Engineer: The target is a helix-turn-helix transcriptional regulator from a Chloroflexota bacterium: MRSRATTQRLSDAYDVLLDGGADESLKPFREVMCEPTRTQIVRALSAGPLSVGDLASILRRSKSATSQHLHVLREAGVVSARRTGRVVNYSLTTAPMVEAAVEVLDRAAAISAV

The starting design is a 63-residue minibinder: MSEETRRRLIRRGKRAVEELAEKGKITEAQVKFAASALKFALDELGAEVAEKVVEALEEEANQ

Here is the predicted structure of the unmutated complex.
Amino acid sequence: MRSRATTQRLSDAYDVLLDGGADESLKPFREVMCEPTRTQIVRALSAGPLSVGDLASILRRSKSATSQHLHVLREAGVVSARRTGRVVNYSLTTAPMVEAAVEVLDRAAAISAV
Amino acid sequence: MSEETRRRLIRRGKRAVEELAEKGKITEAQVKFAASALKFALDELGAEVAEKVVEALEEEANQ
Repeated sequence: MRSRATTQRLSDAYDVLLDGGADESLKPFREVMCEPTRTQIVRALSAGPLSVGDLASILRRSKSATSQHLHVLREAGVVSARRTGRVVNYSLTTAPMVEAAVEVLDRAAAISAV
Repeated sequence: MSEETRRRLIRRGKRAVEELAEKGKITEAQVKFAASALKFALDELGAEVAEKVVEALEEEANQ
């Protein structure tokens, strides 16, 4: 079990975001939402782990640009990296929550497109 | 959605986050991401979408 202090700190972070102003409360989610390439990365990883090279090929982008997007997603806690030999594979960290967040993005995009 | 439904969804999400934290299964970055996704759904998309976010947290807590 984690300490009570850690649990309380995380519970407080939740409360602050649910009670806070719209701009600050939406910032973590907005960073994922404001970039279609990052949404495409999340969708690709829903099927399983992929390397930077795999993702770059799927997205038709450079490895460098793809790595920058992965950095943003890793800082947000959405993906994690695991080295297997010379290859670094990325996977979703909390797949049910991340898949739900992608549905939020899909619903928001549908509203905007209409 | 009713204010009662909104409060219930927020409370369910909070309990799931606390359980995940107790089990060491969630980071602060993940809590912030989840909470902001839930808030966006509650504010803009409605109870059906917001409930899916809460259910995902509960599912993770039960694994």

How does it sit on the target?

Analyst: All structures and outcomes here are computed predictions, with nothing measured experimentally. The binder's first helix runs along the target from Thr7 to Leu18. Its second helix shares the target's Leu10 and Tyr14 with the first, then crosses a hydrophobic patch around target Phe29. Its third helix lies against the target between Pro96 and Arg107.

Engineer: Tell me whether A35E improves the binder's predicted affinity.

Analyst: No, predicted affinity drops sharply. Ala35, in the binder's second helix, rests against target Tyr14 and Leu17. The mutant has no reliable bound pose, probably because a larger, charged glutamate cannot settle into that close, nonpolar contact. The starting sequence remains the working design.

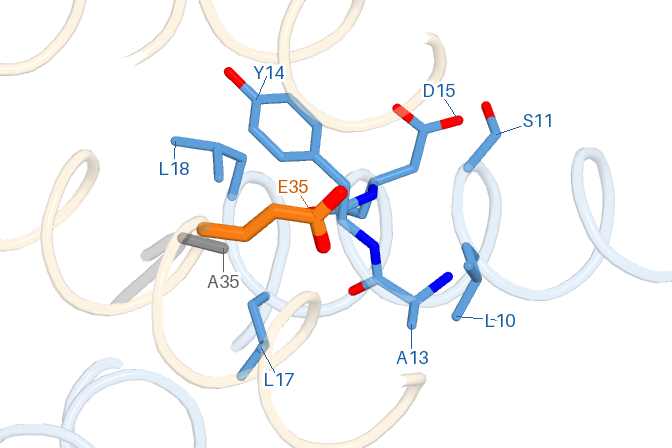
A35E laid onto the earlier pose, with the old side chain gray, the new one orange, and target residues including Tyr14 and Leu17 blue. Throughout, dashed lines are the polar contacts of just the one model drawn; the description keeps to bonds found in a majority of the models.

Engineer: True or false: V31F makes this a weaker binder in the predictions.

Analyst: True, it is predicted to be weaker. The binder's Val31, also in the second helix, touches target Leu10 and Tyr14. Phenylalanine keeps the position hydrophobic, yet the mutant cannot be placed with confidence, which suggests the ring is too bulky.

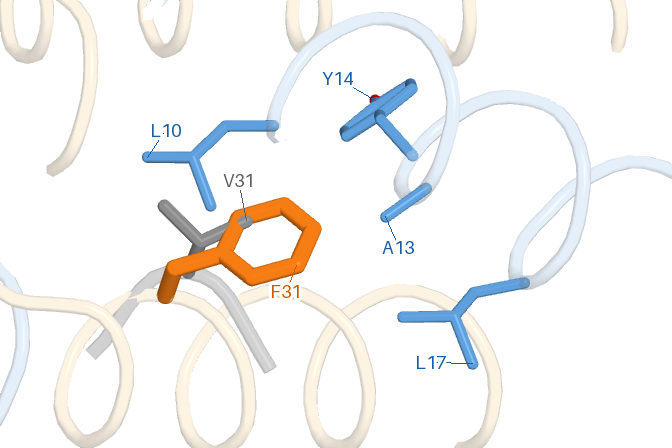
V31F beside target Leu10, Ala13, Tyr14 and Leu17.

Engineer: If the working design acquires E59S, which way does binding move?

Analyst: Probably nowhere; predicted binding stays flat. Glu59 in the binder's third helix leans on target Pro96, while the shorter serine makes no lasting contact. That touch seems to contribute little, and the mutation is not kept.

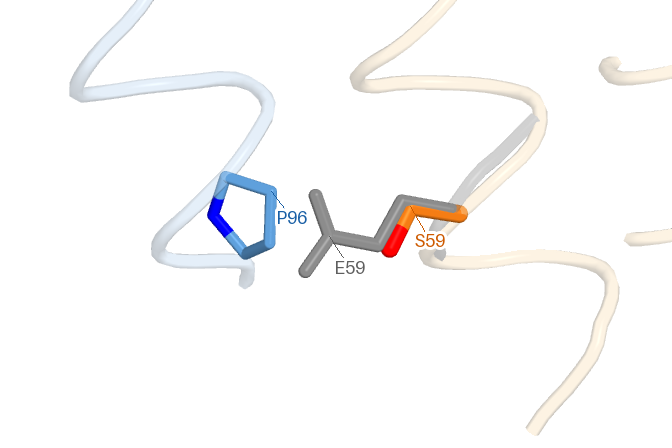
E59S with target Pro96.

Engineer: Does the L38D+F40V mutant bind more tightly than the working design?

Analyst: No, modelled binding is far weaker. In the binder's second helix, Leu38 covers target Tyr14 and Leu18, and Phe40 meets target Leu26, Phe29, Val104 and Ala108. No dependable pose remains. Aspartate may bury a charge and valine may leave a gap, but their effects cannot be separated.

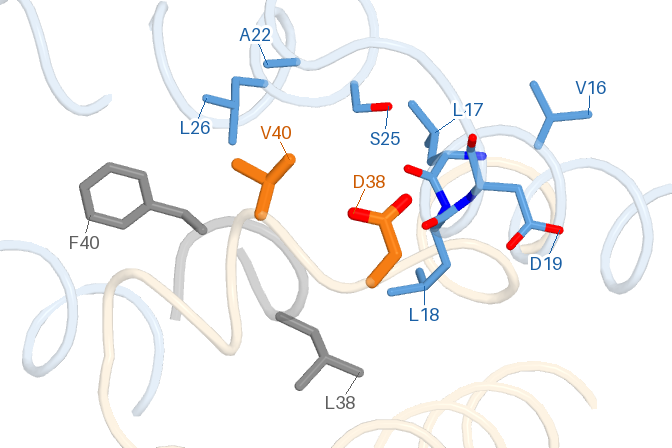
L38D+F40V laid onto the earlier pose, near target Leu17, Leu18, Ser25 and Leu26.

Engineer: Does K32V improve affinity for the target?

Analyst: No, computed affinity drops. Lys32 in the binder's second helix contacts target Leu17, and so does valine. Nearby, binder Gln30 loses its hydrogen bond to the backbone of target Gly77, though binder Glu60 gains one to that of target Met97. The contacts give no clear cause; valine's poorer fit to a helix may matter.

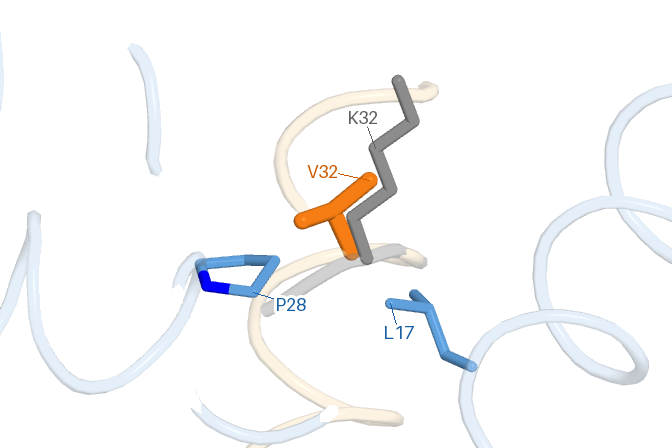
K32V beside target Leu17 and Pro28.

Engineer: True or false: A21K+E22D weakens predicted binding.

Analyst: True, the modelled binding weakens. Both sit in the binder's first helix. Lysine keeps Ala21's contacts with target Thr7 and Leu10, and aspartate hydrogen-bonds to Thr7 where Glu22 rested against it. However, binder Glu18 loses its packing against target Thr7 and Ser11, so the pair may disturb how this helix lies.

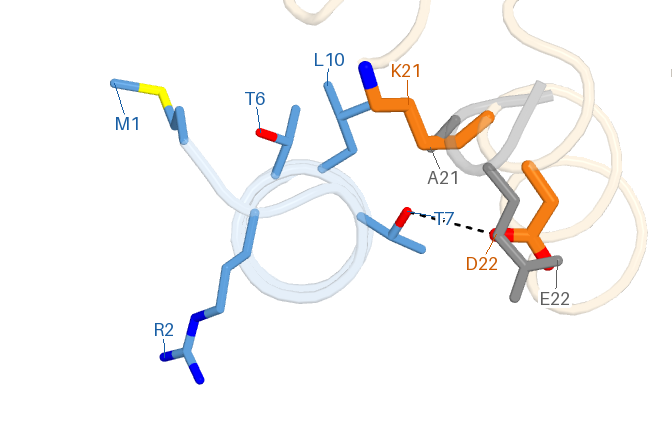
A21K+E22D near target Arg2, Thr6, Thr7 and Leu10.

Engineer: Suppose the working design takes on V31Y. Where does binding go?

Analyst: Steeply downward, by the prediction. Binder Val31's fit against target Leu10 and Tyr14 gives way to an uncertain pose. Tyrosine likely crowds the site as phenylalanine would, and adds a hydroxyl that is costly to bury.

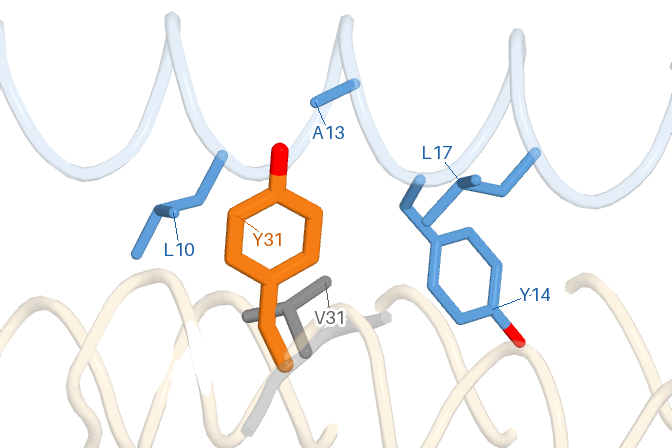
V31Y with target Leu10, Ala13, Tyr14 and Leu17.

Engineer: Is the V31K mutant a tighter binder than the working design?

Analyst: No, it is predicted to be much weaker, again without a trustworthy pose. Lysine brings length and charge to the spot beside target Leu10 and Tyr14. Together, these substitutions suggest that binder position 31 needs a compact, nonpolar side chain.

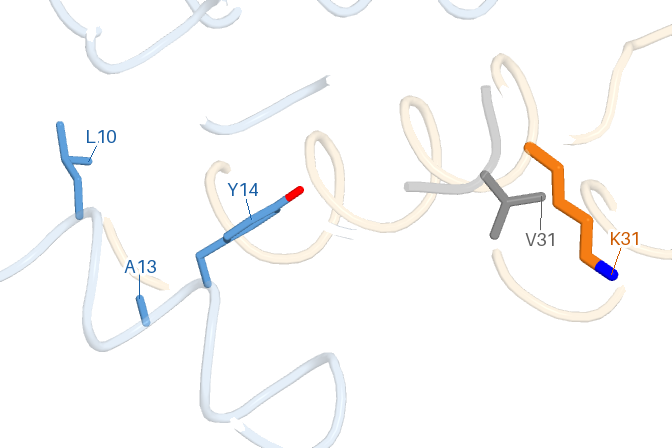
V31K with target Leu10, Ala13 and Tyr14.

Engineer: Tell me whether G24Y improves affinity.

Analyst: No, expected affinity falls. Gly24, in a binder loop, only grazes target Arg2, and tyrosine does no more. Binder Ile26 gains contact with target Leu10, but binder Ala21 and Glu22 lose theirs with target Leu10 and Thr7, respectively. Glycine may allow a turn that seats the first helix.

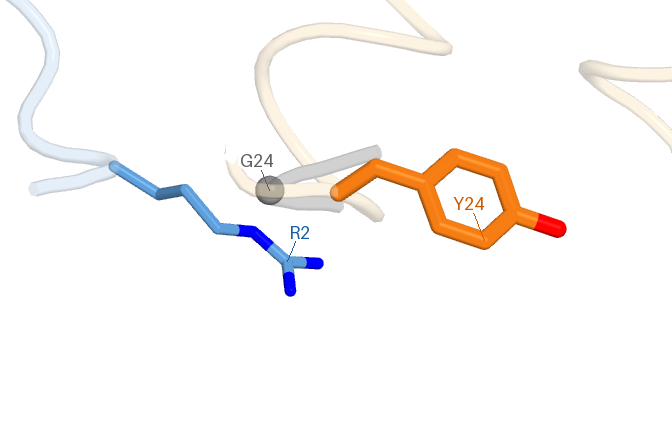
G24Y near target Arg2, with the old binder laid onto the new pose.

Engineer: True or false: E22R+K39E gives a weaker predicted binder.

Analyst: True, predicted binding is far weaker. Glu22 in the binder's first helix touches target Thr7, and Lys39 in its second lies against target Leu18 and Ser25. With both charges reversed, no convincing pose emerges, and either mutation could be responsible.

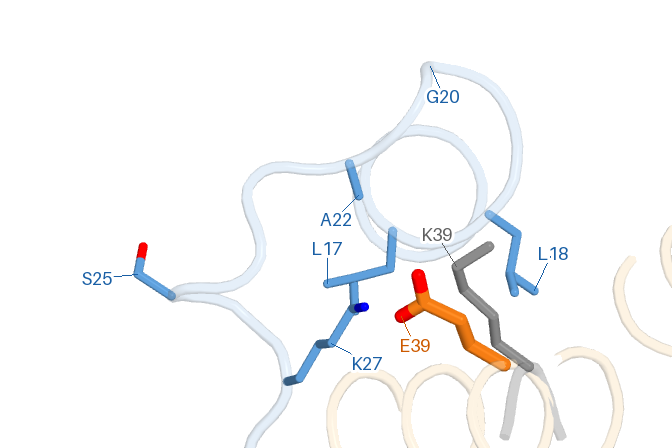
K39E among target Leu17, Leu18, Gly20, Ser25 and Lys27.

Engineer: If the working design acquires F33L+A56G, which way does binding move?

Analyst: Strongly upward, by the prediction. Phe33 in the binder's second helix contacts target Phe29, Val32, Val78 and Ala101; leucine keeps just Phe29 and Val32. In the third helix, Ala56 rests on target Pro96, whereas glycine only skims Pro96 and Met97. Binder Glu60 gains a hydrogen bond to the target's Met97 backbone, while binder Gln30 lets go of target Gly77 and Thr93. Smaller side chains may let the helices settle better, though neither mutation can be credited alone. Both enter the working design.

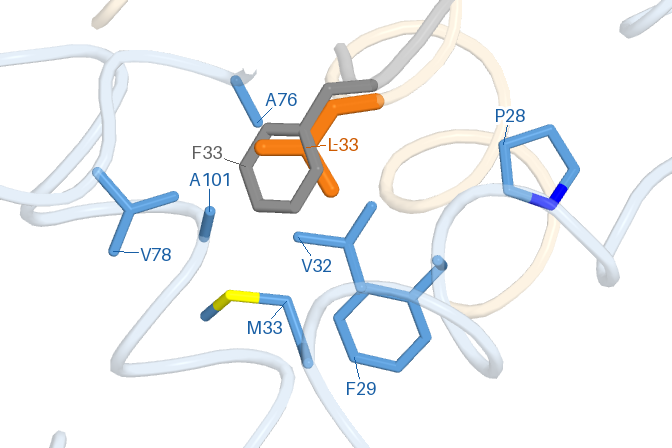
F33L with target Phe29, Val32, Val78 and Ala101.

Engineer: Does the F40L mutant bind more tightly than this new working design?

Analyst: Yes, it is predicted to bind more tightly. In this background, the binder's Phe40 touches target Leu26 and Ala108. Leucine keeps Leu26 and trades Ala108 for Phe29 and Val104. A flexible aliphatic side chain seems to fit this hydrophobic patch better than a rigid ring. F40L is carried forward.

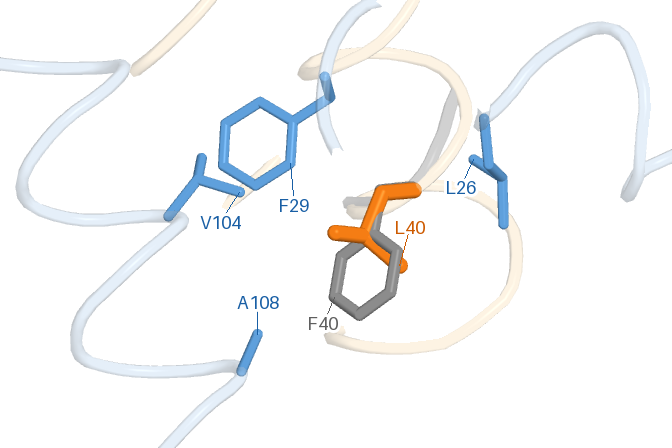
F40L with target Leu26, Phe29, Val104 and Ala108.

Engineer: Does G56K improve affinity?

Analyst: No, modelled affinity drops. Where binder Gly56 brushes target Pro96 and Met97, lysine reaches target Ala100. Binder Val53 also picks up Ala100, and binder Glu60 meets Pro96. Added contacts do not explain the loss, but a long side chain may hinder the third helix's close approach. Glycine stays.

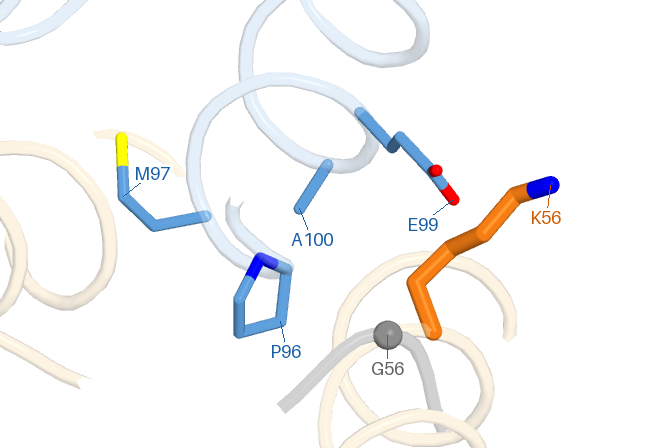
G56K near target Pro96, Met97, Glu99 and Ala100.

Engineer: True or false: G13V weakens the computed binding.

Analyst: True, and the predicted loss is large. Gly13 in the binder's first helix hardly meets target Tyr14. Valine presses against it, but the backbones of binder Ile10 and Lys14 lose their hydrogen bonds to that tyrosine, and Lys14 stops packing against it. Glycine apparently leaves the room the tyrosine needs to reach the backbone.

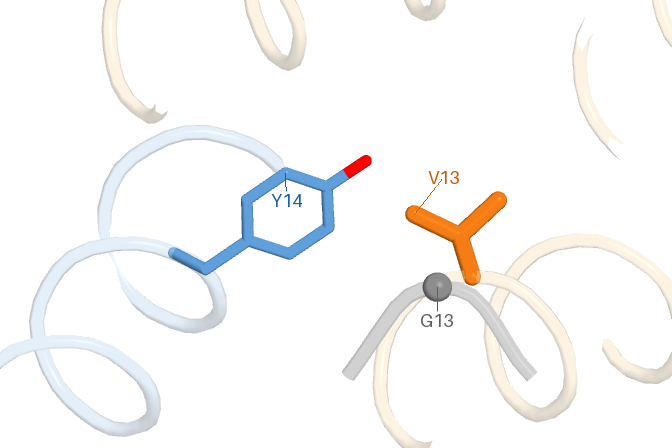
G13V beside target Tyr14.

Engineer: Suppose the working design takes on E28D. Where does binding go?

Analyst: Probably nowhere; the prediction is about level. Glu28 in the binder's second helix touches target Leu10. Aspartate keeps that and adds a salt bridge to target Arg9, but such pairs often gain little when water competes for them. Glutamate is retained.

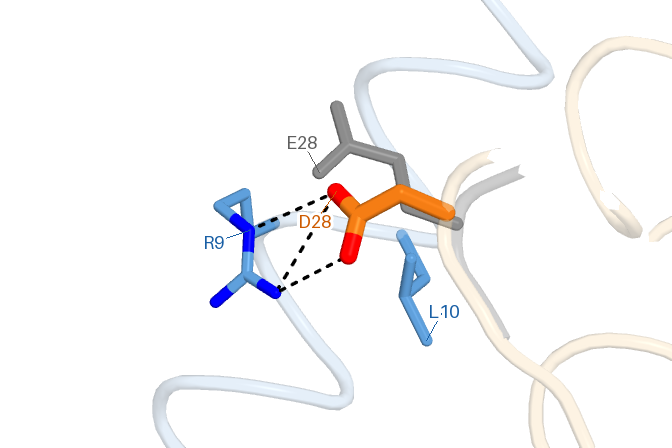
E28D with target Arg9 and Leu10.

Engineer: Does the A29P mutant bind more tightly than the working design?

Analyst: Yes, predicted binding is tighter. At binder position 29, alanine and proline alike only brush target Glu75 and Ala76. Binder Glu60 gains contact with target Pro96, but that also happens in mutants that do not improve, so the contacts leave this unexplained. Proline may steady the start of the second helix. A29P is kept.

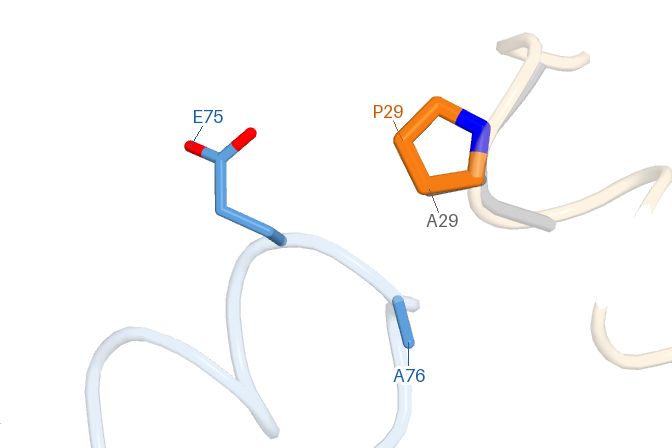
A29P near target Glu75 and Ala76.

Engineer: Which design is best overall?

Analyst: The one carrying A29P+F33L+F40L+A56G, which has a confidently modelled interface and is predicted to bind far better than the start: MSEETRRRLIRRGKRAVEELAEKGKITEPQVKLAASALKLALDELGAEVAEKVVEGLEEEANQ

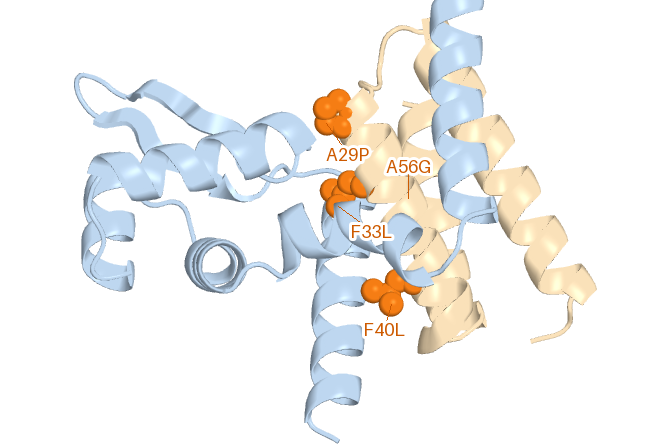
The whole final complex, with the target pale blue, the binder pale orange and the side chains that differ from the start as orange spheres.

Engineer: What does this target want from a binder?

Analyst: The predictions favor a close fit around target Tyr14. On the binder, that means Gly13 to leave room for hydrogen bonds to the backbone, compact nonpolar Val31 and Ala35 alongside, and probably a hydrophobic Leu38. Against the patch around target Phe29, they favor leucine at binder position 40. Binder Leu33 and Gly56 are favored as a pair, with the glycine facing target Pro96 and Met97, and proline suits binder position 29.

They argue against rings or lysine at binder position 31, glutamate at 35, valine at 32, and bulk in place of the glycines at 13, 24 and 56. The combinations A21K+E22D, E22R+K39E and L38D+F40V are also disfavored, while the polar swaps at 28 and 59 matter little. Overall, predicted binding seems to depend more on side chains that fit the available space than on extra contacts.